Scientist: How does a small helical binder cover exposed hydrophobic side chains while accommodating the charged ones beside them? That is the problem at this site on the Bacteroides RNA polymerase sigma-70 factor.

The target is: MNLRDNSIDLVSFNKLFTEYHERFVRFAYTYVDNYMEAEDIVMEAMTYYWENRTRLFGVNPPAYIFTTIKNKCLNYLRDRQYYQAVSEQLQEHAAWKLAIQISTLEACNPEELFSKEMKQLVEHALSKLPEKTRRVFIMRRFEEKSYREIASEMNMSVKGVEYHMNKATESLKKTLKDFLPLLIYLIYH

The starting minibinder is: PSMEERLEALRQADDRAVANPTPETRQEVVDSFEAVVDGIPELFKEGATPEELMKDAQEVVDILGVYISPGKAQLVFIYLELWIEIL

In silico complex, binder last:
């Protein structure tokens, strides 16, 4: 009789959920029609992992859950493909796009979810701002402070805070536009 | 051009770039994508909510997600989310 429990505990599972849930939903959403279906798929995959956790020891949990999500998305797309094939309204372009979507998802490596490039983009964009402007933007967007709170802490008027936010926004827009050709290059290679 | 027209142009540019990947077809995608991005602040000034703009962002991902890996589709979505967040 094995008295030892090697499975993930509830606290660790809740941390896994908090850290990965949004990324999993975003991934599923690229392949299904709406957020309700994407969220249902993710919850099913995470519930399945939790229910079977005693038999999955030694498994990397995000990778296992992501693979389960991938397979559920494939089932959804293949069901759509089947129903479209029996419809007299099926168009060759729609069928070709769906076949490519299935092939692309089949080739997906779940361990390569890429948030690193967006972190680098944000850090690059912020580094181009003057120090006071960057500080105002960080307080507003990442520390979630009101314009009045920022004005008080930075010893400036609310209008001054507005000025710095506008300058930050315009600079960030330019940086994001300058990145766009690289983004397109990356997604087609 | 309306957002719907910009999205249709992006769809057609993506189809051409997938079928024949050259610097020229990729540039068509860049130009069409930029046109969609330029439409976001225009719609915001006309009263579009962030939620409505996120639906347009999802349409871009749906267009491109047919032809790119899920990780790259996520990158596109986060890029557009940044555009909407800075409004």
């Amino acid at each position: 009789m094995n008295l030892r429990d090697n499975s993930i505990d509830l606290v660790s599972f809740n941390k896994l959920f908090t850290e990965y849930h949004e990324r999993f939903v975003r991934f599923a959403y690229t392949y299904v029609d709406n957020y309700m279906e994407a969220e249902d798929i993710v919850m099913e995959a995470m519930t399945y992992y939790w229910e079977n956790r005693t038999r999955l020891f030694g498994v990397n949990p995000p990778a296992y859950i992501f693979t389960t999500i991938k397979n559920k998305c494939l089932n959804y797309l293949r069901d759509r493909q089947y129903y479209q094939a029996v419809s007299e309204q099926l168009q060759e372009h729609a069928a070709w796009k769906l076949a490519i979507q299935i092939s692309t998802l089949e080739a997906c490596n779940p361990e390569e979810l890429f948030s690193k490039e967006m972190k680098q983009l944000v850090e690059h964009a912020l580094s181009k701002l003057p120090e006071k402007t960057r500080r105002v933007f960080i307080m507003r967007r990442f520390e979630e402070k009101s314009y009045r709170e920022i004005a008080s802490e930075m010893n400036m008027s609310v209008k001054g805070v507005e000025y710095h936010m506008n300058k930050a926004t315009e600079s960030l827009k330019k940086t994001l536009k300058d990145f766009l050709p690289l983004l397109i290059y990356l997604i087609y290679h | 051009p309306s957002m719907e027209e910009r999205l249709e142009a992006l769809r057609q540019a993506d189809d051409r770039a997938v079928a024949n990947p050259t610097p020229e077809t990729r540039q068509e995608v860049v130009d069409s994508f930029e046109a969609v991005v330029d439409g976001i602040p225009e719609l915001f000034k006309e009263g579009a909510t962030p939620e409505e703009l996120m639906k347009d962002a999802q349409e871009v991902v749906d267009i491109l997600g047919v032809y790119i890996s899920p990780g790259k589709a996520q990158l596109v979505f986060i890029y557009l989310e940044l555009w909407i967040e800075i409004l």

Colleague: All structures and binding outcomes here are computed, not measured. Each candidate carries swaps in the binder and is compared with the reference, the best design so far.

Scientist: Take E34A/L64S. Binder Glu34 grazes target Lys177 and Leu180, and Leu64 grazes target Ile187 and Tyr188. The pair would impair recognition. True?

Colleague: True, predicted recognition is impaired. No reliable pose emerges. Serine may weaken the binder's hydrophobic packing, but such light contacts explain little.

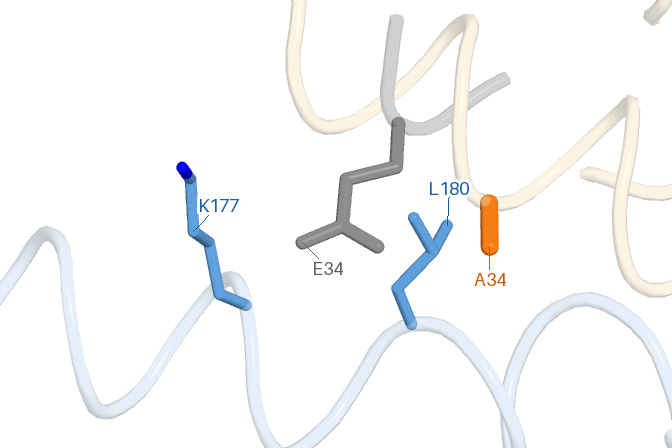
E34A beside target Lys177 and Leu180, with the old side chain gray, the new one orange and target residues blue. Dashes in these pictures mark polar contacts in a single prediction; the text follows the consensus of the predictions, so the two can differ.

Scientist: In V29I/K72D, Val29 rests against target Ile184 and Tyr188, while Lys72 touches Ile187 and hydrogen-bonds to the target backbone at Leu186 and His189. Stronger or weaker?

Colleague: Weaker, as modelled, with uncertain placement. Aspartate cannot replace lysine as a hydrogen-bond donor, and isoleucine may crowd its neighbors.

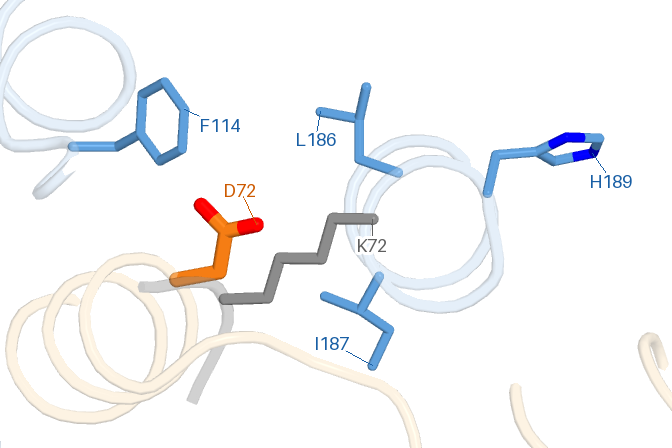
K72D near target Leu186, Ile187 and His189.

Scientist: Pro50 has no steady target contact, and Ile78 lies on target Met118. Can I order P50R/I78E without worrying about losing binding?

Colleague: Yes, predicted binding improves greatly, and this becomes the reference. Glu78 keeps the Met118 contact and hydrogen-bonds to target Ser115, while Arg50 finds no lasting partner. A polar tip may suit this edge of the site, though replacing proline could also affect helix 3.

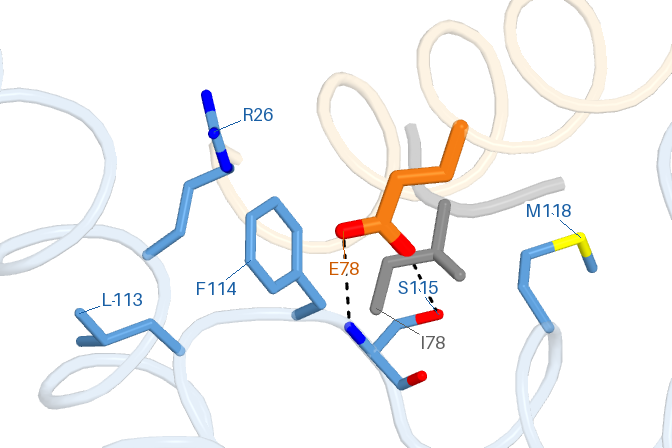
I78E near target Phe114, Ser115 and Met118.

Scientist: L64F/E78W replaces that glutamate and the leucine grazing target Ile187 and Tyr188. Is binding better, or not?

Colleague: Not better; it is predicted to be worse. Phe64 meets Ile187 and Trp78 meets Met118, but the bond to target Ser115 disappears. Extra bulk apparently fails to compensate.

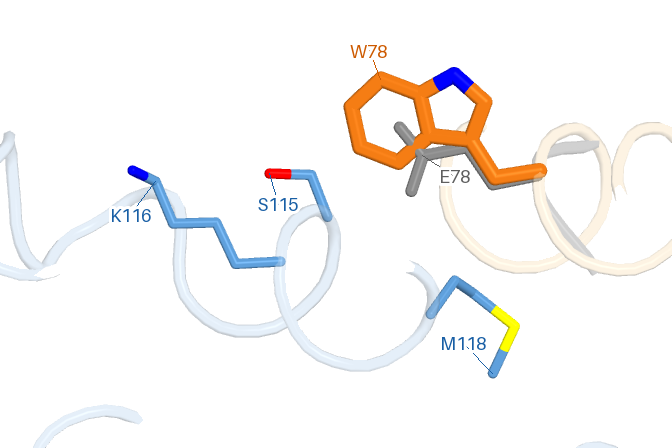
E78W beside target Ser115, Lys116 and Met118.

Scientist: Trp83 lies against target Lys173, Leu176 and Lys177, and Glu85 just reaches target Arg141. Describe the binding consequence of W83Y/E85F.

Colleague: None, or nearly so in the prediction, so the reference stays. Tyr83 loses Lys177. Phe85 contacts target Arg141 and Phe142, its backbone hydrogen-bonding to Arg141, and Ile86 gains target Phe137. Gains and losses may cancel.

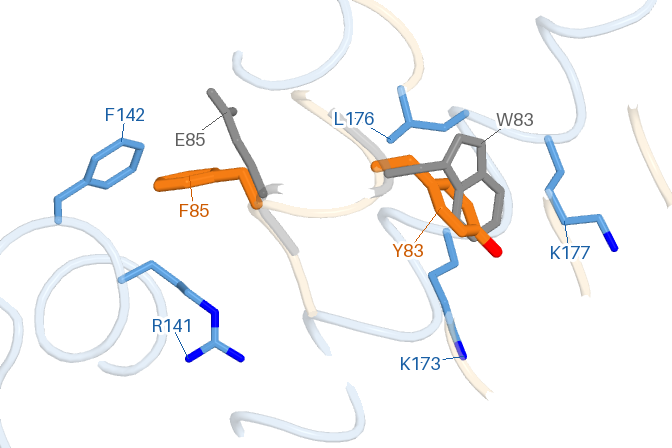
W83Y/E85F with target Arg141, Phe142, Lys173, Leu176 and Lys177.

Scientist: Loop residue Ser69 has no regular partner, while Lys72 touches target Ile187 and bonds to the His189 backbone. Would S69L/K72E compromise the binder's hold?

Colleague: Yes, severely, according to the prediction, which gives no dependable pose. As with Asp72, an acid may be unwelcome near backbone carbonyls, although Leu69 could contribute.

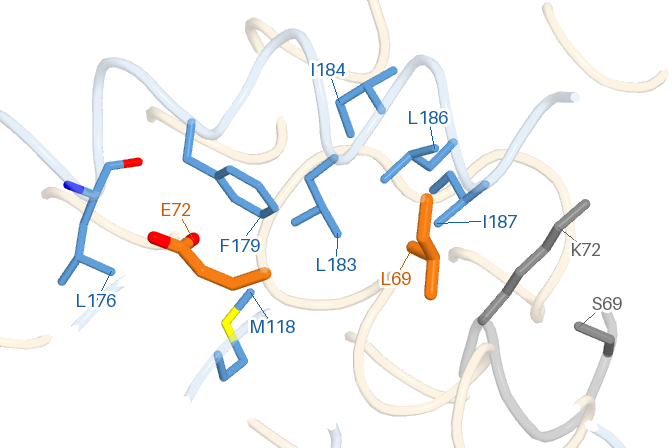
S69L/K72E with target Leu183, Leu186 and Ile187.

Scientist: Arg26 hydrogen-bonds to target His189. Tyr79 sits among target Met118, Leu176, Phe179, Leu180 and Leu183, bonding to the Leu176 backbone. R26Y/Y79E would impair recognition. True?

Colleague: True, computed recognition falls sharply, and the binder cannot be placed reliably. Burying a charge where the ring fits is probably costly, and the arginine's bond may matter too.

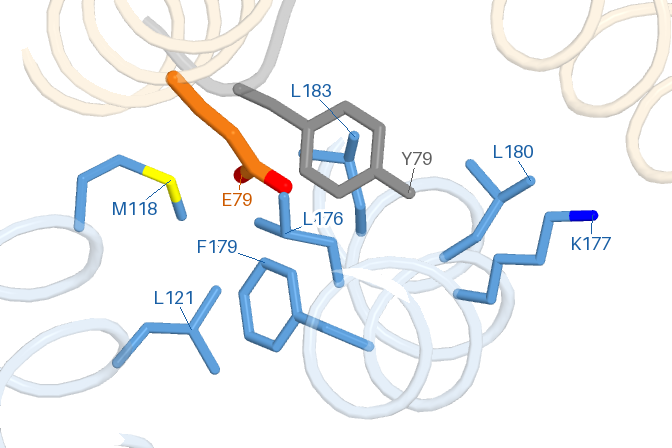
Y79E among target Met118, Leu176, Phe179, Leu180 and Leu183.

Scientist: Asp14 hydrogen-bonds to target Tyr188, and Pro70 has no consistent contact in this reference. Pick the word for D14E/P70T: stronger or weaker?

Colleague: Weaker by far, in the prediction, and without a trustworthy pose. The longer acid may misalign the bond, or proline may help shape the start of helix 4.

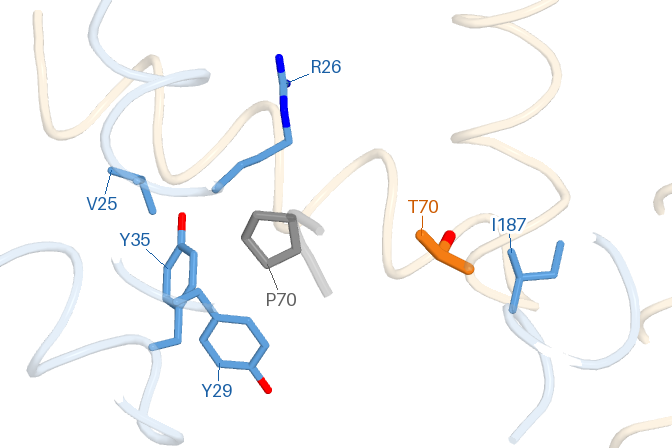
P70T with target Arg26, Tyr29 and Ile187.

Scientist: Leu75 touches target Met118 and Leu183, sharing the hydrophobic patch with Tyr79. Can I order L75H/Y79H without risking binding?

Colleague: No, expect a large drop. The complex has no convincing arrangement. Histidines are more polar and probably cover this oily surface poorly, even with a ring retained at 79.

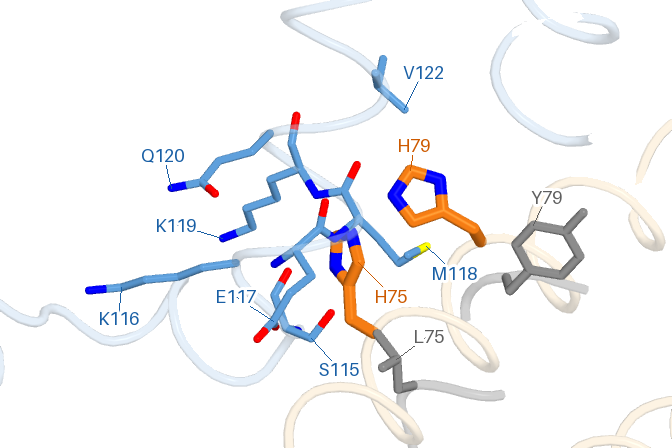
L75H/Y79H near target Ser115, Met118 and Val122.

Scientist: Gln74 bonds to the backbone of target Leu113, and Ile86 contacts target Leu172 and Lys173. Is binding better after Q74M/I86M?

Colleague: Not better; predicted binding is about unchanged, and neither swap is kept. Met74 meets target Arg23 instead, while Met86 retains both contacts and adds target Thr169. Both positions seem to tolerate a flexible nonpolar chain.

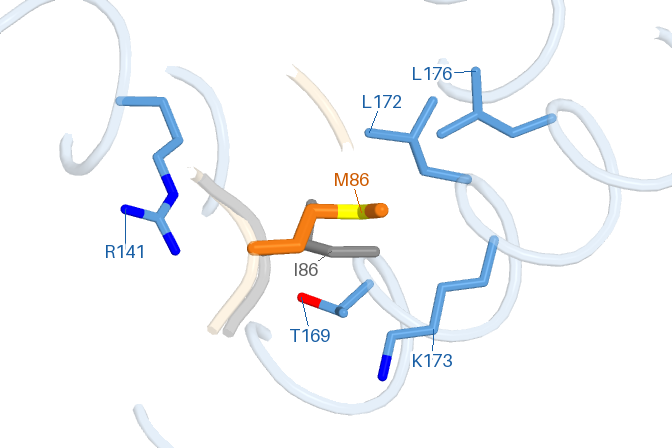
I86M beside target Thr169, Leu172 and Lys173.

Scientist: Ala17 touches target Tyr188, and Glu85 still only skims target Arg141. A verdict on the effect of A17H/E85F?

Colleague: Improvement, as predicted, making this the reference. His17 stays on Tyr188, and Phe85 again engages target Arg141 and Phe142. The pose shifts, bringing Ile68 to Tyr188 and parting binder Arg26 from His189. The phenyl ring plausibly adds useful packing, but its earlier pairing is neutral, so it cannot take sole credit.

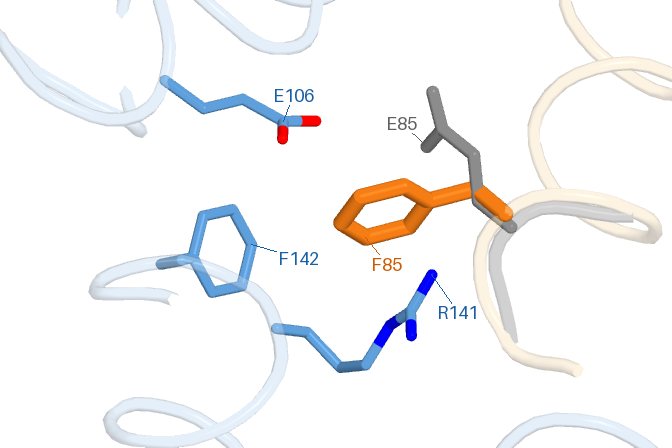
E85F with target Glu106, Arg141 and Phe142.

Scientist: Gln74 now lacks a steady partner, and Leu82 nestles against target Met118, Val122 and Leu176. Would Q74Y/L82Y compromise the hold?

Colleague: Yes, the modelled hold is far weaker. Tyr82 loses Leu176, and Tyr74 merely brushes target Arg23, Arg26 and Phe27. The binder shifts, giving Glu78 a salt bridge to that Arg23. Tyrosine may be too large for the leucine's space.

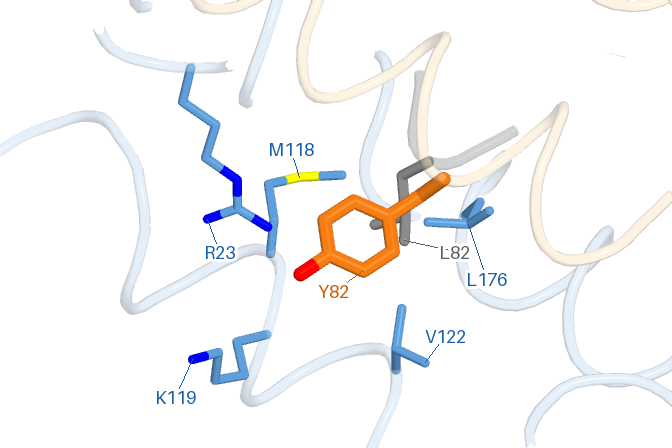
L82Y near target Met118, Val122 and Leu176.

Scientist: Leu75 now rests on target Leu183, and Tyr79 keeps its hydrophobic neighbors and backbone bond. L75G/Y79E would impair recognition. True?

Colleague: True, the predicted loss is large, with no credible pose. Glycine removes packing and may loosen the helix, while glutamate again puts charge against a nonpolar surface.

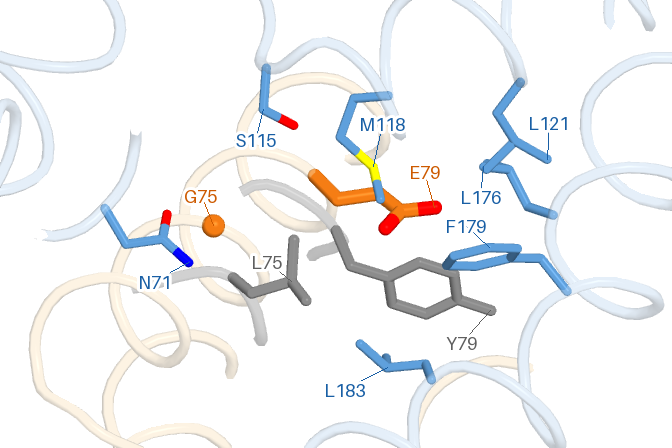
L75G/Y79E with target Met118, Leu176, Phe179 and Leu183.

Scientist: K72V/L82I changes the lysine on target Ile187 and His189, and the leucine on target Met118, Val122 and Leu176. Stronger or weaker?

Colleague: Weaker, in the model. Val72 touches target Leu186 and Ile187 but loses the hydrogen bond. Ile82 keeps the leucine's partners and adds target Phe114. As the pose moves, Val76 gains target Leu183, but binder Arg26, Val30 and Ile68 lose contacts, which may outweigh the gains.

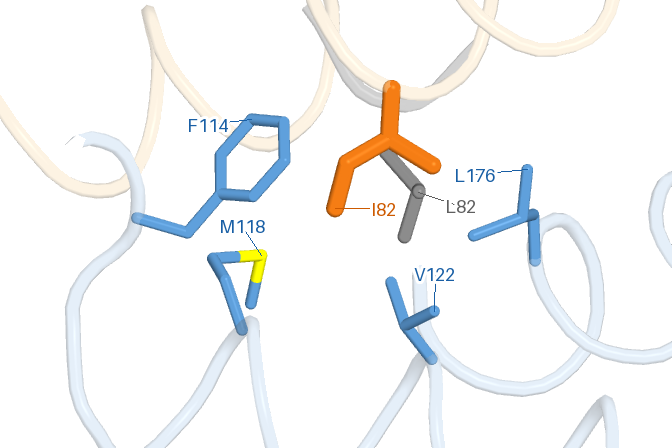
L82I among target Phe114, Met118, Val122 and Leu176.

Scientist: Neither Val37 in helix 2 nor Gly71 in helix 4 steadily touches the target. Can I order V37L/G71P without losing binding?

Colleague: Yes, binding is expected to improve, and this becomes the reference. Leu37 grazes target Lys177 and Leu180, while Pro71 has no steady contact. The pose shifts, with binder Val30 replacing Glu34 against Leu180. Proline might stiffen the helix's first turn, but the contacts don't explain the gain.

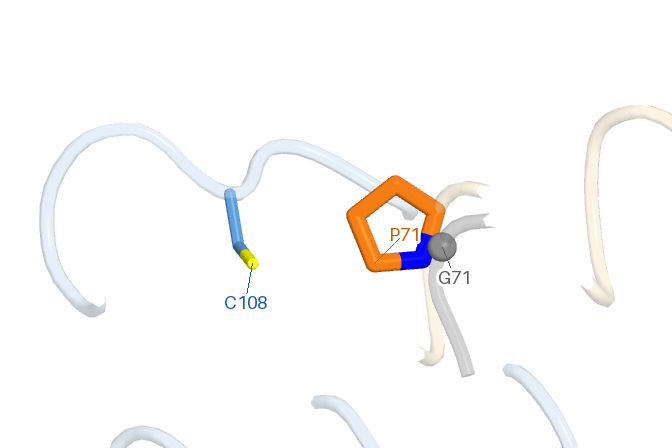
G71P with target Cys108.

Scientist: Phe33 lies on target Leu180 and Ile184, and Glu51 skims target Leu3. Is binding better after F33E/E51D, or not?

Colleague: Not better; it is predicted to be much worse. Asp51 has no stable partner, and the binder slides so that Glu33 hydrogen-bonds to target Tyr188, which loses Asp14 and His17. Charge replacing the ring probably dislodges helix 2 from its hydrophobic seat.

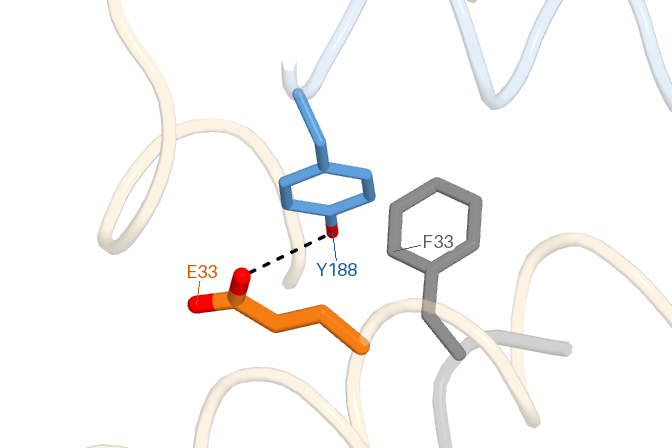
F33E beside target Tyr188.

Scientist: Which candidate ranks best overall?

Colleague: The one carrying A17H/V37L/P50R/G71P/I78E/E85F, predicted to bind far better than the start.

Its sequence is: PSMEERLEALRQADDRHVANPTPETRQEVVDSFEAVLDGIPELFKEGATREELMKDAQEVVDILGVYISPPKAQLVFEYLELWIFIL

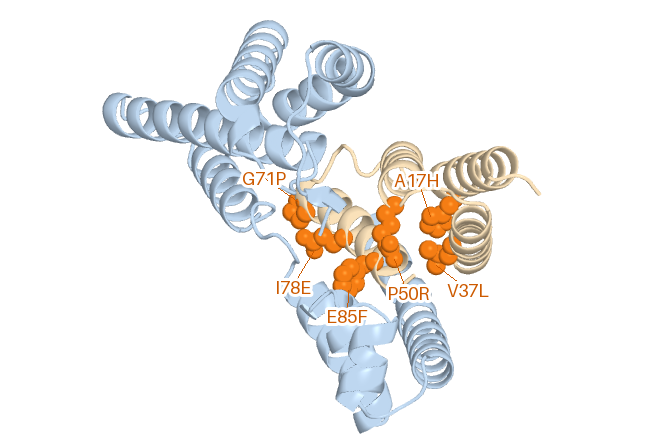
The final complex, with the target pale blue, the binder pale orange and side chains that differ from the start as orange spheres.

Scientist: So what does this target want from a binder?

Colleague: The predictions favor a fitted hydrophobic face, though paired swaps leave individual contributions uncertain. In helix 4, Leu75, Tyr79 and Leu82 cover the patch around target Met118, Leu176 and Leu183. Trp83, Phe85 and a nonpolar residue at 86 extend that face toward target Lys173 and Phe142. In helix 2, Val29, Val30 and Phe33 cover target Ile184.

At the edges, the predictions favor Asp14 by target Tyr188, Lys72 by Ile187 and Glu78 by Met118, although the final model lacks the earlier hydrogen bonds from 72 and 78. They also favor designs with prolines opening helix 4. They disfavor candidates with acids at 33, 72 or 79, histidines at 75 and 79, glycine at 75, or bulky rings at 78 or 82.